Reviewing a minibinder against an I36 family peptidase inhibitor

The binder covered a strand of alternating charged and aromatic residues, along with the neighboring loops, on an Actinomycetes protein of peptidase inhibitor family I36. The structures and outcomes described here were all computed, and none was measured in a laboratory.

Target sequence: MRSRTLSVAFGTAIMMGGAIFGAAPAQAAGCPADSLCLYNDTDYEGIEYDFRSRLGCITLNAVLNGQANDRASSLYNNTGLVQRLYQDYEEGGKYIKISPGQAYADLRSIGIWNADHSYAGVNTFNDRISSFCGSNS

Starting binder, 66 residues: RSLFERLRRFAENATPEEWAEREAERREQEAEAARKADDPNTVVVRIRFKSADPDEPDAVGWYLIP

This is the structural model for those sequences.
């Protein structure tokens, strides 16, 4: 079949062991370099909030009239920092930890950490993100 | 109306003429965000609303939070 191999040129993400590494997911390609991108819907759909990378913490209810608070259903960490995203304001409660370059299309199934940093297992963090912190580790 | 609310309403309802005017506003917002790029005390957020028409660009705006 002398087929149309042109589709290869559209940046298909390469999967290794079930995680996305090295290349942005195609649906999250609009996330700027050096930004943490939070999406209102799964699969990097809906309203996109691209927070420029910085060390330190942000409470979502204190910005954008609270519109981004408790709304994220997918995310892409296109920063060089580890991002800890918390269920409560001011770094409170349980959190998810997202390494540089990690993307999650559906926050309804993700590994969660307790406030004391013990692992809490896989559960939903969908529509839970209320604050987050960027750090080198 | 906050910048976020204006951008959201624009993304849902904009006419072609409003899209043309939006481009100038977007450039001004981007320039301000660039001037604040080295300010560690300013939170810089880009907000993107997907266009309902795949032939139209997405609505994009910048918001700076001191």
């Amino acid at each position: 079949m002398r087929s149309r191999t042109l589709s290869v040129a559209f940046g298909t993400a390469i999967m290794m062991g079930g995680a996305i590494f090295g290349a942005a997911p195609a649906q999250a390609a609009g996330c700027p370099a050096d930004s943490l991108c939070l999406y209102n819907d799964t699969d990097y759909e809906g309203i996109e909030y691209d927070f420029r990378s910085r060390l330190g913490c942000i409470t979502l209810n204190a910005v954008l009239n609270g519109q981004a608070n408790d709304r994220a259903s997918s995310l892409y960490n296109n920063t060089g920092l580890v991002q800890r995203l918390y269920q409560d304001y001011e770094e409170g409660g349980k959190y998810i930890k997202i390494s540089p370059g990690q993307a999650y299309a559906d926050l309804r199934s993700i590994g969660i950490w307790n406030a004391d940093h013990s692992y809490a297992g896989v559960n939903t963090f969908n529509d839970r993100i209320s604050s987050f912190c960027g750090s080198n580790s | 109306r906050s910048l976020f609310e204006r951008l959201r309403r624009f993304a849902e309802n904009a006419t072609p003429e409003e899209w043309a005017e939006r481009e100038a506003e977007r450039r001004e917002q981007e320039a301000e965000a660039a001037r604040k790029a080295d300010d560690p005390n300013t939170v810089v957020v880009r907000i993107r609303f997907k266009s309902a028409d795949p032939d139209e660009p997405d609505a994009v705006g910048w918001y700076l939070i001191p």

The binder had two helices and two strands. Its first strand paired with the target's through backbone hydrogen bonds, V44 to target R52, R46 to target D50 and R48 to target E48. Each step mutated the baseline, the best binder up to that point, and was compared with it.

Step 1 combined V43->L, K50->P and I65->V. Binder V43, on the first strand, had rested on target I58, loop residue K50 had grazed target E45, and I65, on the second strand, had lain against target V63 and L64. Predicted affinity was lower. No reliable pose emerged, so the cost could not be traced to any one mutation.

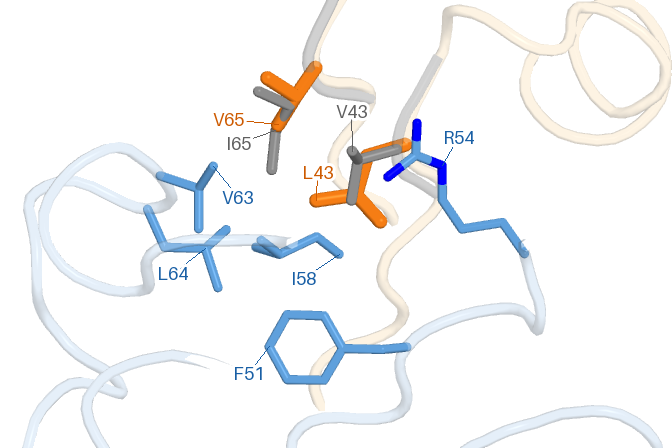
V43->L and I65->V near target F51, I58, V63 and L64, with old side chains gray, new ones orange and target residues blue. Dashes in these pictures mark polar contacts in a single prediction; only those that persist from model to model count as bonds in the text.

Step 2 made V44->E, R48->E and I65->Y. Besides pairing backbones, binder V44 had leaned on target R52, and R48 had touched target G30 and formed a salt bridge with target E48. I65 had covered target V63 and L64. A large predicted loss followed, with the binder's placement uncertain. Putting a glutamate opposite target E48 plausibly turned attraction into repulsion, though the other mutations may have contributed.

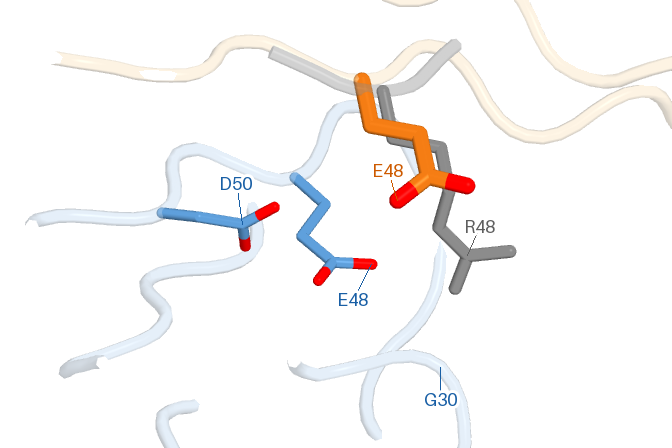
R48->E with target G30, E48 and D50.

Step 3 paired K50->P, at the loop position near target E45, with Y63->Q, where the binder's second strand had laid a tyrosine on target L64. The ranking was essentially unchanged. The proline met target G46, and the glutamine hydrogen-bonded to the backbone of target A62 and L64. Binder R46, however, lost its bonds to target G30 and E48, so gains and losses may have canceled.

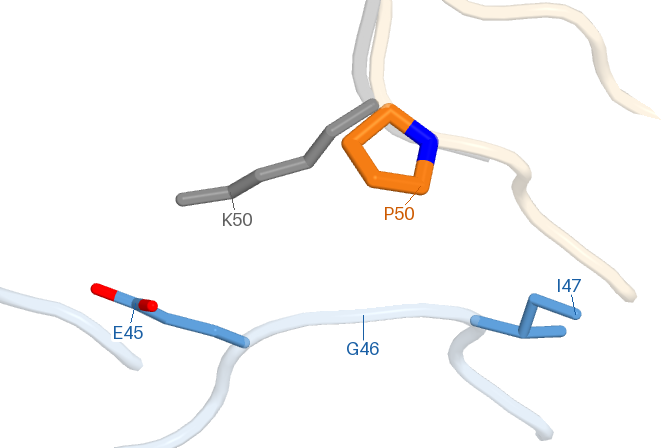
K50->P with target E45, G46 and I47.

Step 4 enlarged two aromatic residues through F4->Y and F49->W. Binder F4 had reached from the first helix to target Y49 and Q67, and F49, on the first strand, had contacted target I47. The variant ranked lower and had no dependable pose. One or both sites may have been poorly suited to a bigger, more polar ring.

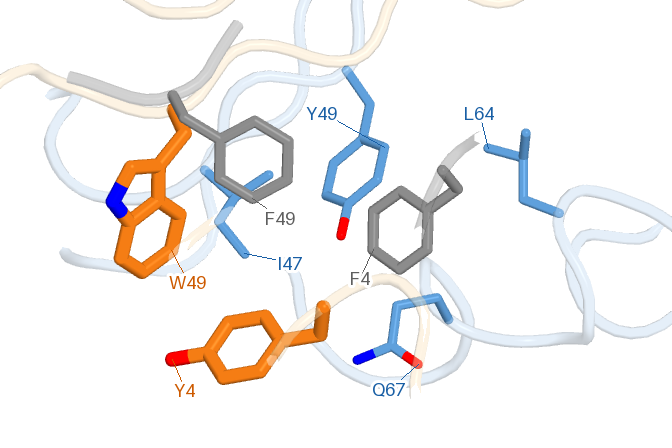
F4->Y and F49->W laid onto the earlier pose, with target I47, Y49, L64 and Q67.

Step 5 introduced F4->R, V44->F and V45->I, changing the binder's contacts with target Y49 and Q67, with R52, and with F51, respectively. The result was a predicted loss, and the model could not settle on a placement. Losing the ring beside target Y49 or crowding the paired strands could each have been responsible.

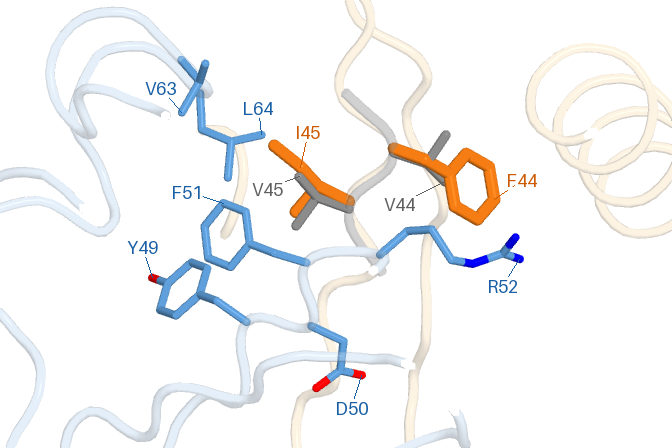
V45->I and V44->F with target Y49, D50, F51 and R52.

Step 6 joined F10->L, at a first-helix position without lasting target contact, to Y63->Q, replacing the tyrosine on target L64. Predicted affinity was much higher, and both mutations entered the baseline. Binder Q63 bonded to the backbone of target A62 and L64 and lay against target V63 and L64. Binder L3, V45 and I65 also gained contacts on that loop, while R46 lost its salt bridge to target E48. A glutamine amide suits exposed backbone, but the same mutation had brought no net gain in step 3. Either the proline had masked its benefit, or L10 helped indirectly.

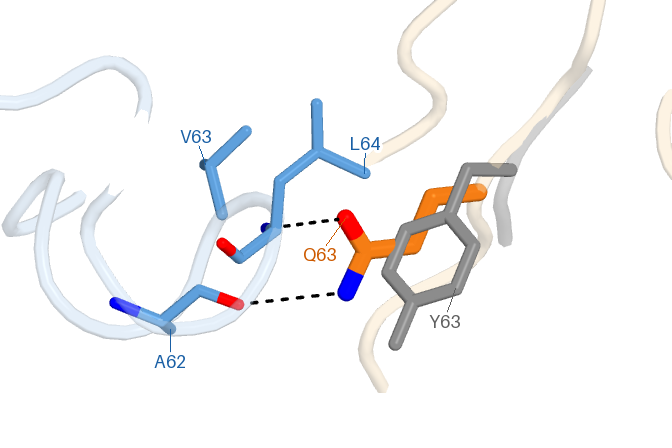
Y63->Q with target A62, V63 and L64.

Step 7 tested W62->Q alone. This second-strand tryptophan had only brushed target R52. The design ranked far lower and could not be placed with confidence. So light a contact did not explain the drop, and the large ring may instead have supported the binder's own fold.

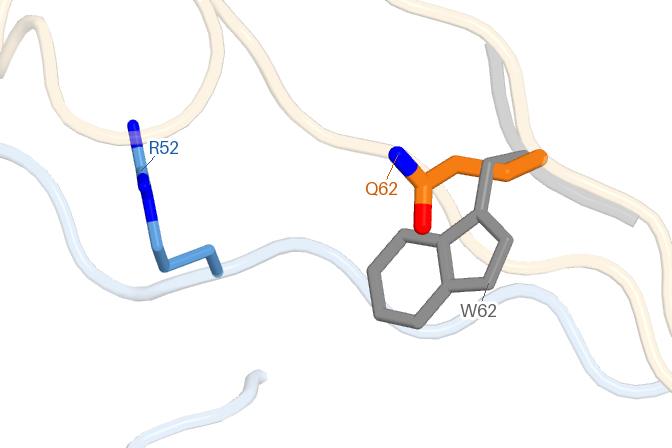
W62->Q with target R52.

Step 8 isolated I65->V, shortening a binder side chain that now sat on target A62 and V63. Predicted affinity fell. The valine only skimmed target A62, which suggested that isoleucine's extra carbon helped it reach the loop.

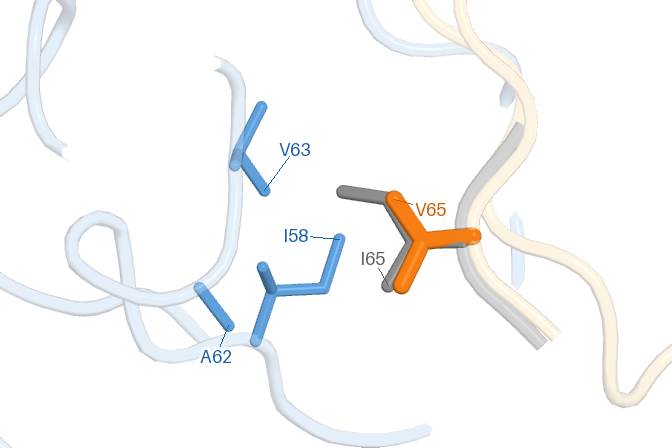
I65->V with target I58, A62 and V63.

Step 9 made the same I65->V mutation beside target A62 and V63, together with R22->H on the second helix, which had no persistent target contact. This variant ranked about level with the baseline. The valine again made little contact, and the histidine made no steady one. Histidine may have compensated indirectly, or the cost of valine may have been modest.

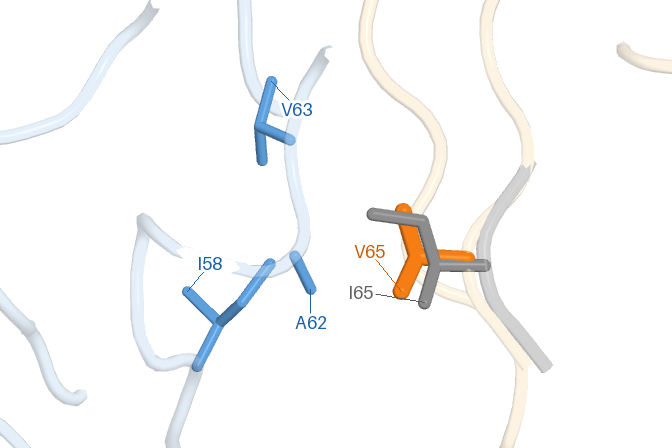
I65->V beside target I58, A62 and V63.

Step 10 brought V43->L, F49->M and E56->L. Binder V43 had been touching target R54 and I58, F49 had rested on target I47, and loop residue E56 had no regular partner on the target. There was a predicted gain, and all three were kept. Binder L43 reached target F51 as well as I58, M49 stayed on target I47, and L56 remained uninvolved. Binder R46 regained its salt bridge to target E48, although A33 and K50 each lost a hydrogen bond. Better filling of the hydrophobic patch by leucine was a plausible reason, but it was not isolated, and that mutation had also been part of the loss in step 1.

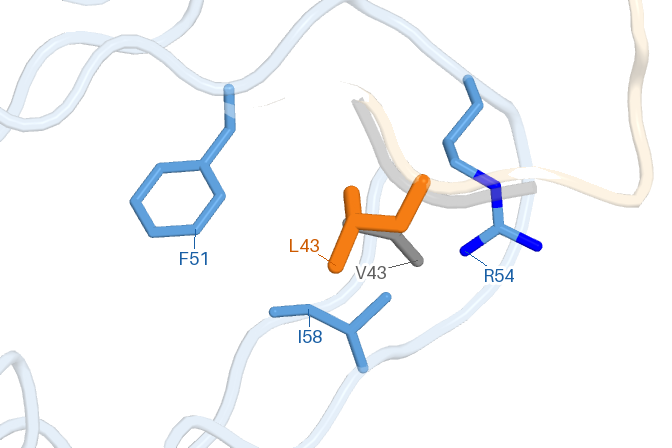
V43->L with target F51, R54 and I58.

Step 11 made only L43->K, at the binder position lying on target F51 and I58. Predicted affinity dropped sharply. The lysine left F51 and lay against target R54 and I58. The backbone bond from binder V44 to target R52 disappeared, as did the bond from binder R46 to target G30. A positive charge beside an arginine, in place of hydrophobic contact, probably loosened this end of the strand pairing.

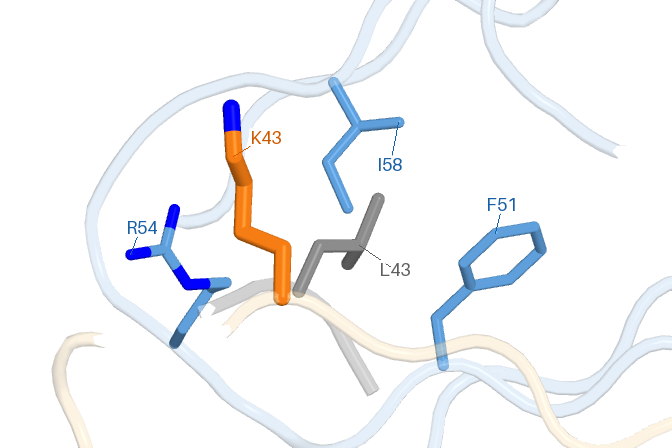
L43->K with target F51, R54 and I58.

Step 12 combined P40->L and R46->Q. Binder P40, in a loop, had lightly touched target R54. R46 had formed salt bridges with target E48 and D50, bonded to the backbone of target G30 and D50, and leaned on target P32. The variant ranked far below the baseline, with no trustworthy pose. Glutamine cannot form those salt bridges, making it the likelier cause, though removing the proline could also have altered the loop.

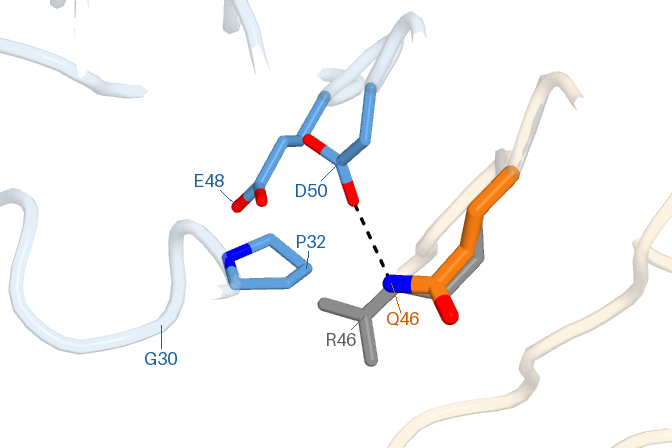
R46->Q with target G30, P32, E48 and D50.

Step 13 was A14->G, in the loop between the binder's helices, where the alanine had no stable target contact. It ranked higher and became the baseline. The glycine made no such contact either, and binder L3 and Q63 lost some of theirs. The contacts did not account for the gain, which might have come from greater backbone freedom between the helices.

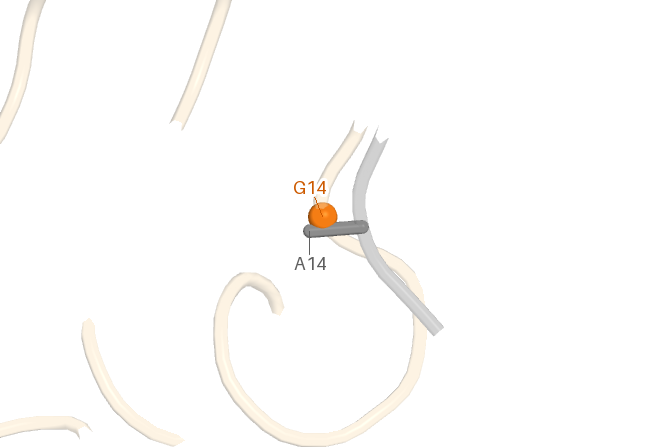
A14->G, with no target residue close enough to draw.

Step 14 made T42->H and R48->N. Binder T42, in a loop, had grazed target R54, while R48 had held target E48 by backbone pairing, packing and a salt bridge. Predicted affinity was lower. The histidine remained marginal, and the asparagine kept only the backbone bond. Binder R46 also left target P32. Although binder L3 and Q63 recovered contacts, the missing charge pair probably mattered more.

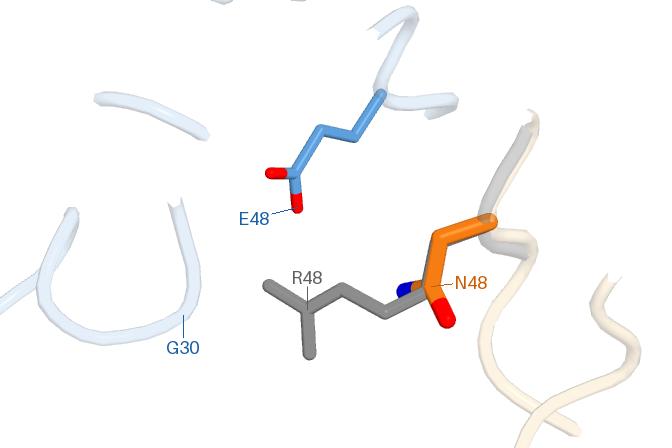
R48->N with target G30 and E48.

Step 15 paired W19->Y, at a second-helix position with no consistent target contact, with T42->I, at the loop position near target R54. The outcome was a predicted gain, and both were carried forward. Neither new residue touched the target steadily, and binder V45, I47 and Q63 each lost an interaction. The contacts left this result unexplained, although an effect within the binder was possible.

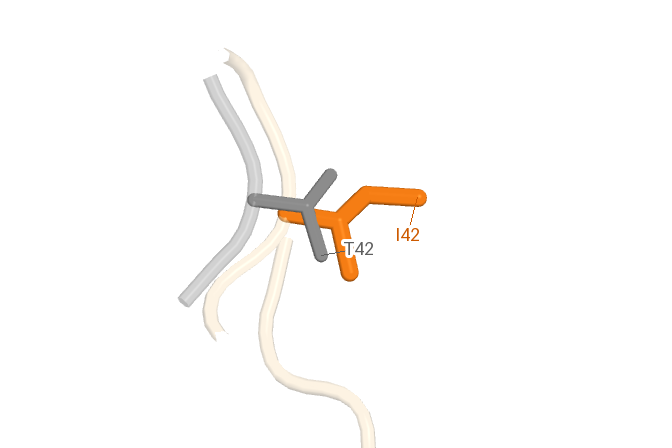
T42->I, with no target residue near enough to show.

Step 16 applied A37->S, L43->I and R48->N. Binder A37, in a loop, had bonded through its backbone to target R52, L43 had covered target F51, I58 and V63, and R48 had paired with target E48. The predicted loss was large. The pose shifted, and although the serine kept its bond, the isoleucine only brushed target F51 and V63 and the asparagine only target G46. Binder F4 left target Y49, and binder D38 lost its salt bridge to target R52. Weakening both ends of the strand at once may have let the binder slide.

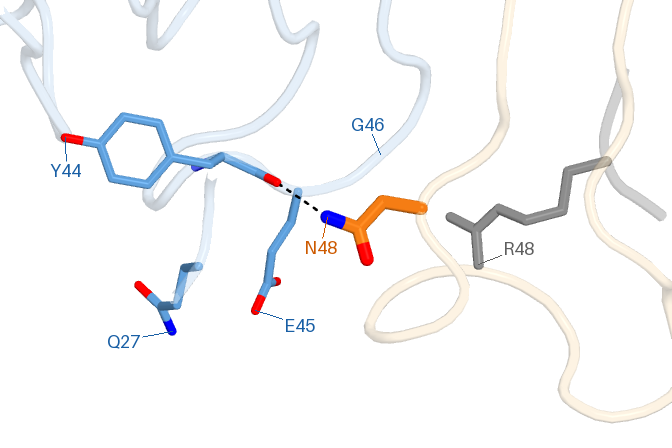
R48->N with the old binder laid onto the new pose, near target Q27, Y44, E45 and G46.

Step 17 made A37->S, V44->E and I47->V. Binder A37 and V44 had both hydrogen-bonded to target R52 through their backbones, and first-strand I47 had lightly touched target I47, E48, Y49 and L64. Predicted affinity was much lower. The glutamate kept the backbone bond and added a salt bridge to target R52, and the valine settled on target Y49 and L64. But the serine lost contact, and the salt bridges from binder D38 to target R52 and binder K50 to target E45 vanished. The glutamate may simply have displaced D38 as the arginine's partner, while giving up valine's preference for a strand.

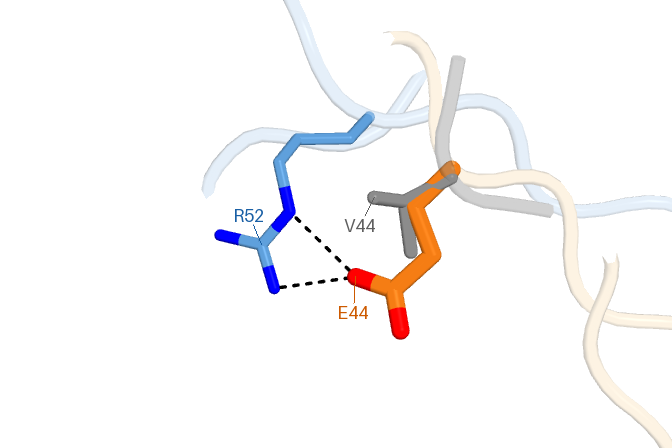
V44->E with target R52.

The best design was the baseline from step 15, carrying F10->L, A14->G, W19->Y, T42->I, V43->L, F49->M, E56->L and Y63->Q. It ranked far higher than the starting binder, and its interface was predicted with confidence.

Final binder: RSLFERLRRLAENGTPEEYAEREAERREQEAEAARKADDPNILVVRIRMKSADPDLPDAVGWQLIP

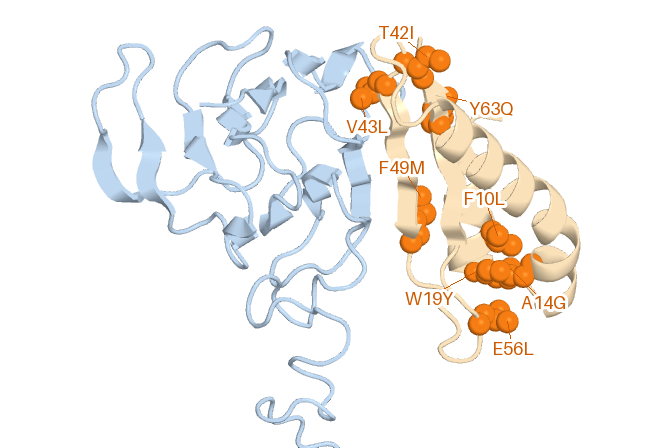
The whole final complex, with the target pale blue, the binder pale orange and side chains that differ from the start as orange spheres.

Overall, the predictions favored a binder strand paired with target E48, D50 and R52, with arginines at binder positions 46 and 48 facing the two acids. Every variant that replaced either arginine ranked lower, though always alongside other mutations. In the best model, binder D38 and K50 added charge pairs with target R52 and E45.

The predictions also favored hydrophobic side chains along that strand: leucine at binder position 43 over target F51, I58 and V63, valines at 44 and 45, and methionine at 49 on target I47. Around them, the best design kept binder F4 on target Y49, and Q63 and I65 on the target's V63 and L64 loop. The clearest things to avoid were lysine at binder position 43 and glutamine in place of binder W62, with weaker evidence against shortening I65. Binder positions away from the interface deserved attention too, since A14->G alone raised predicted affinity without steadily touching the target.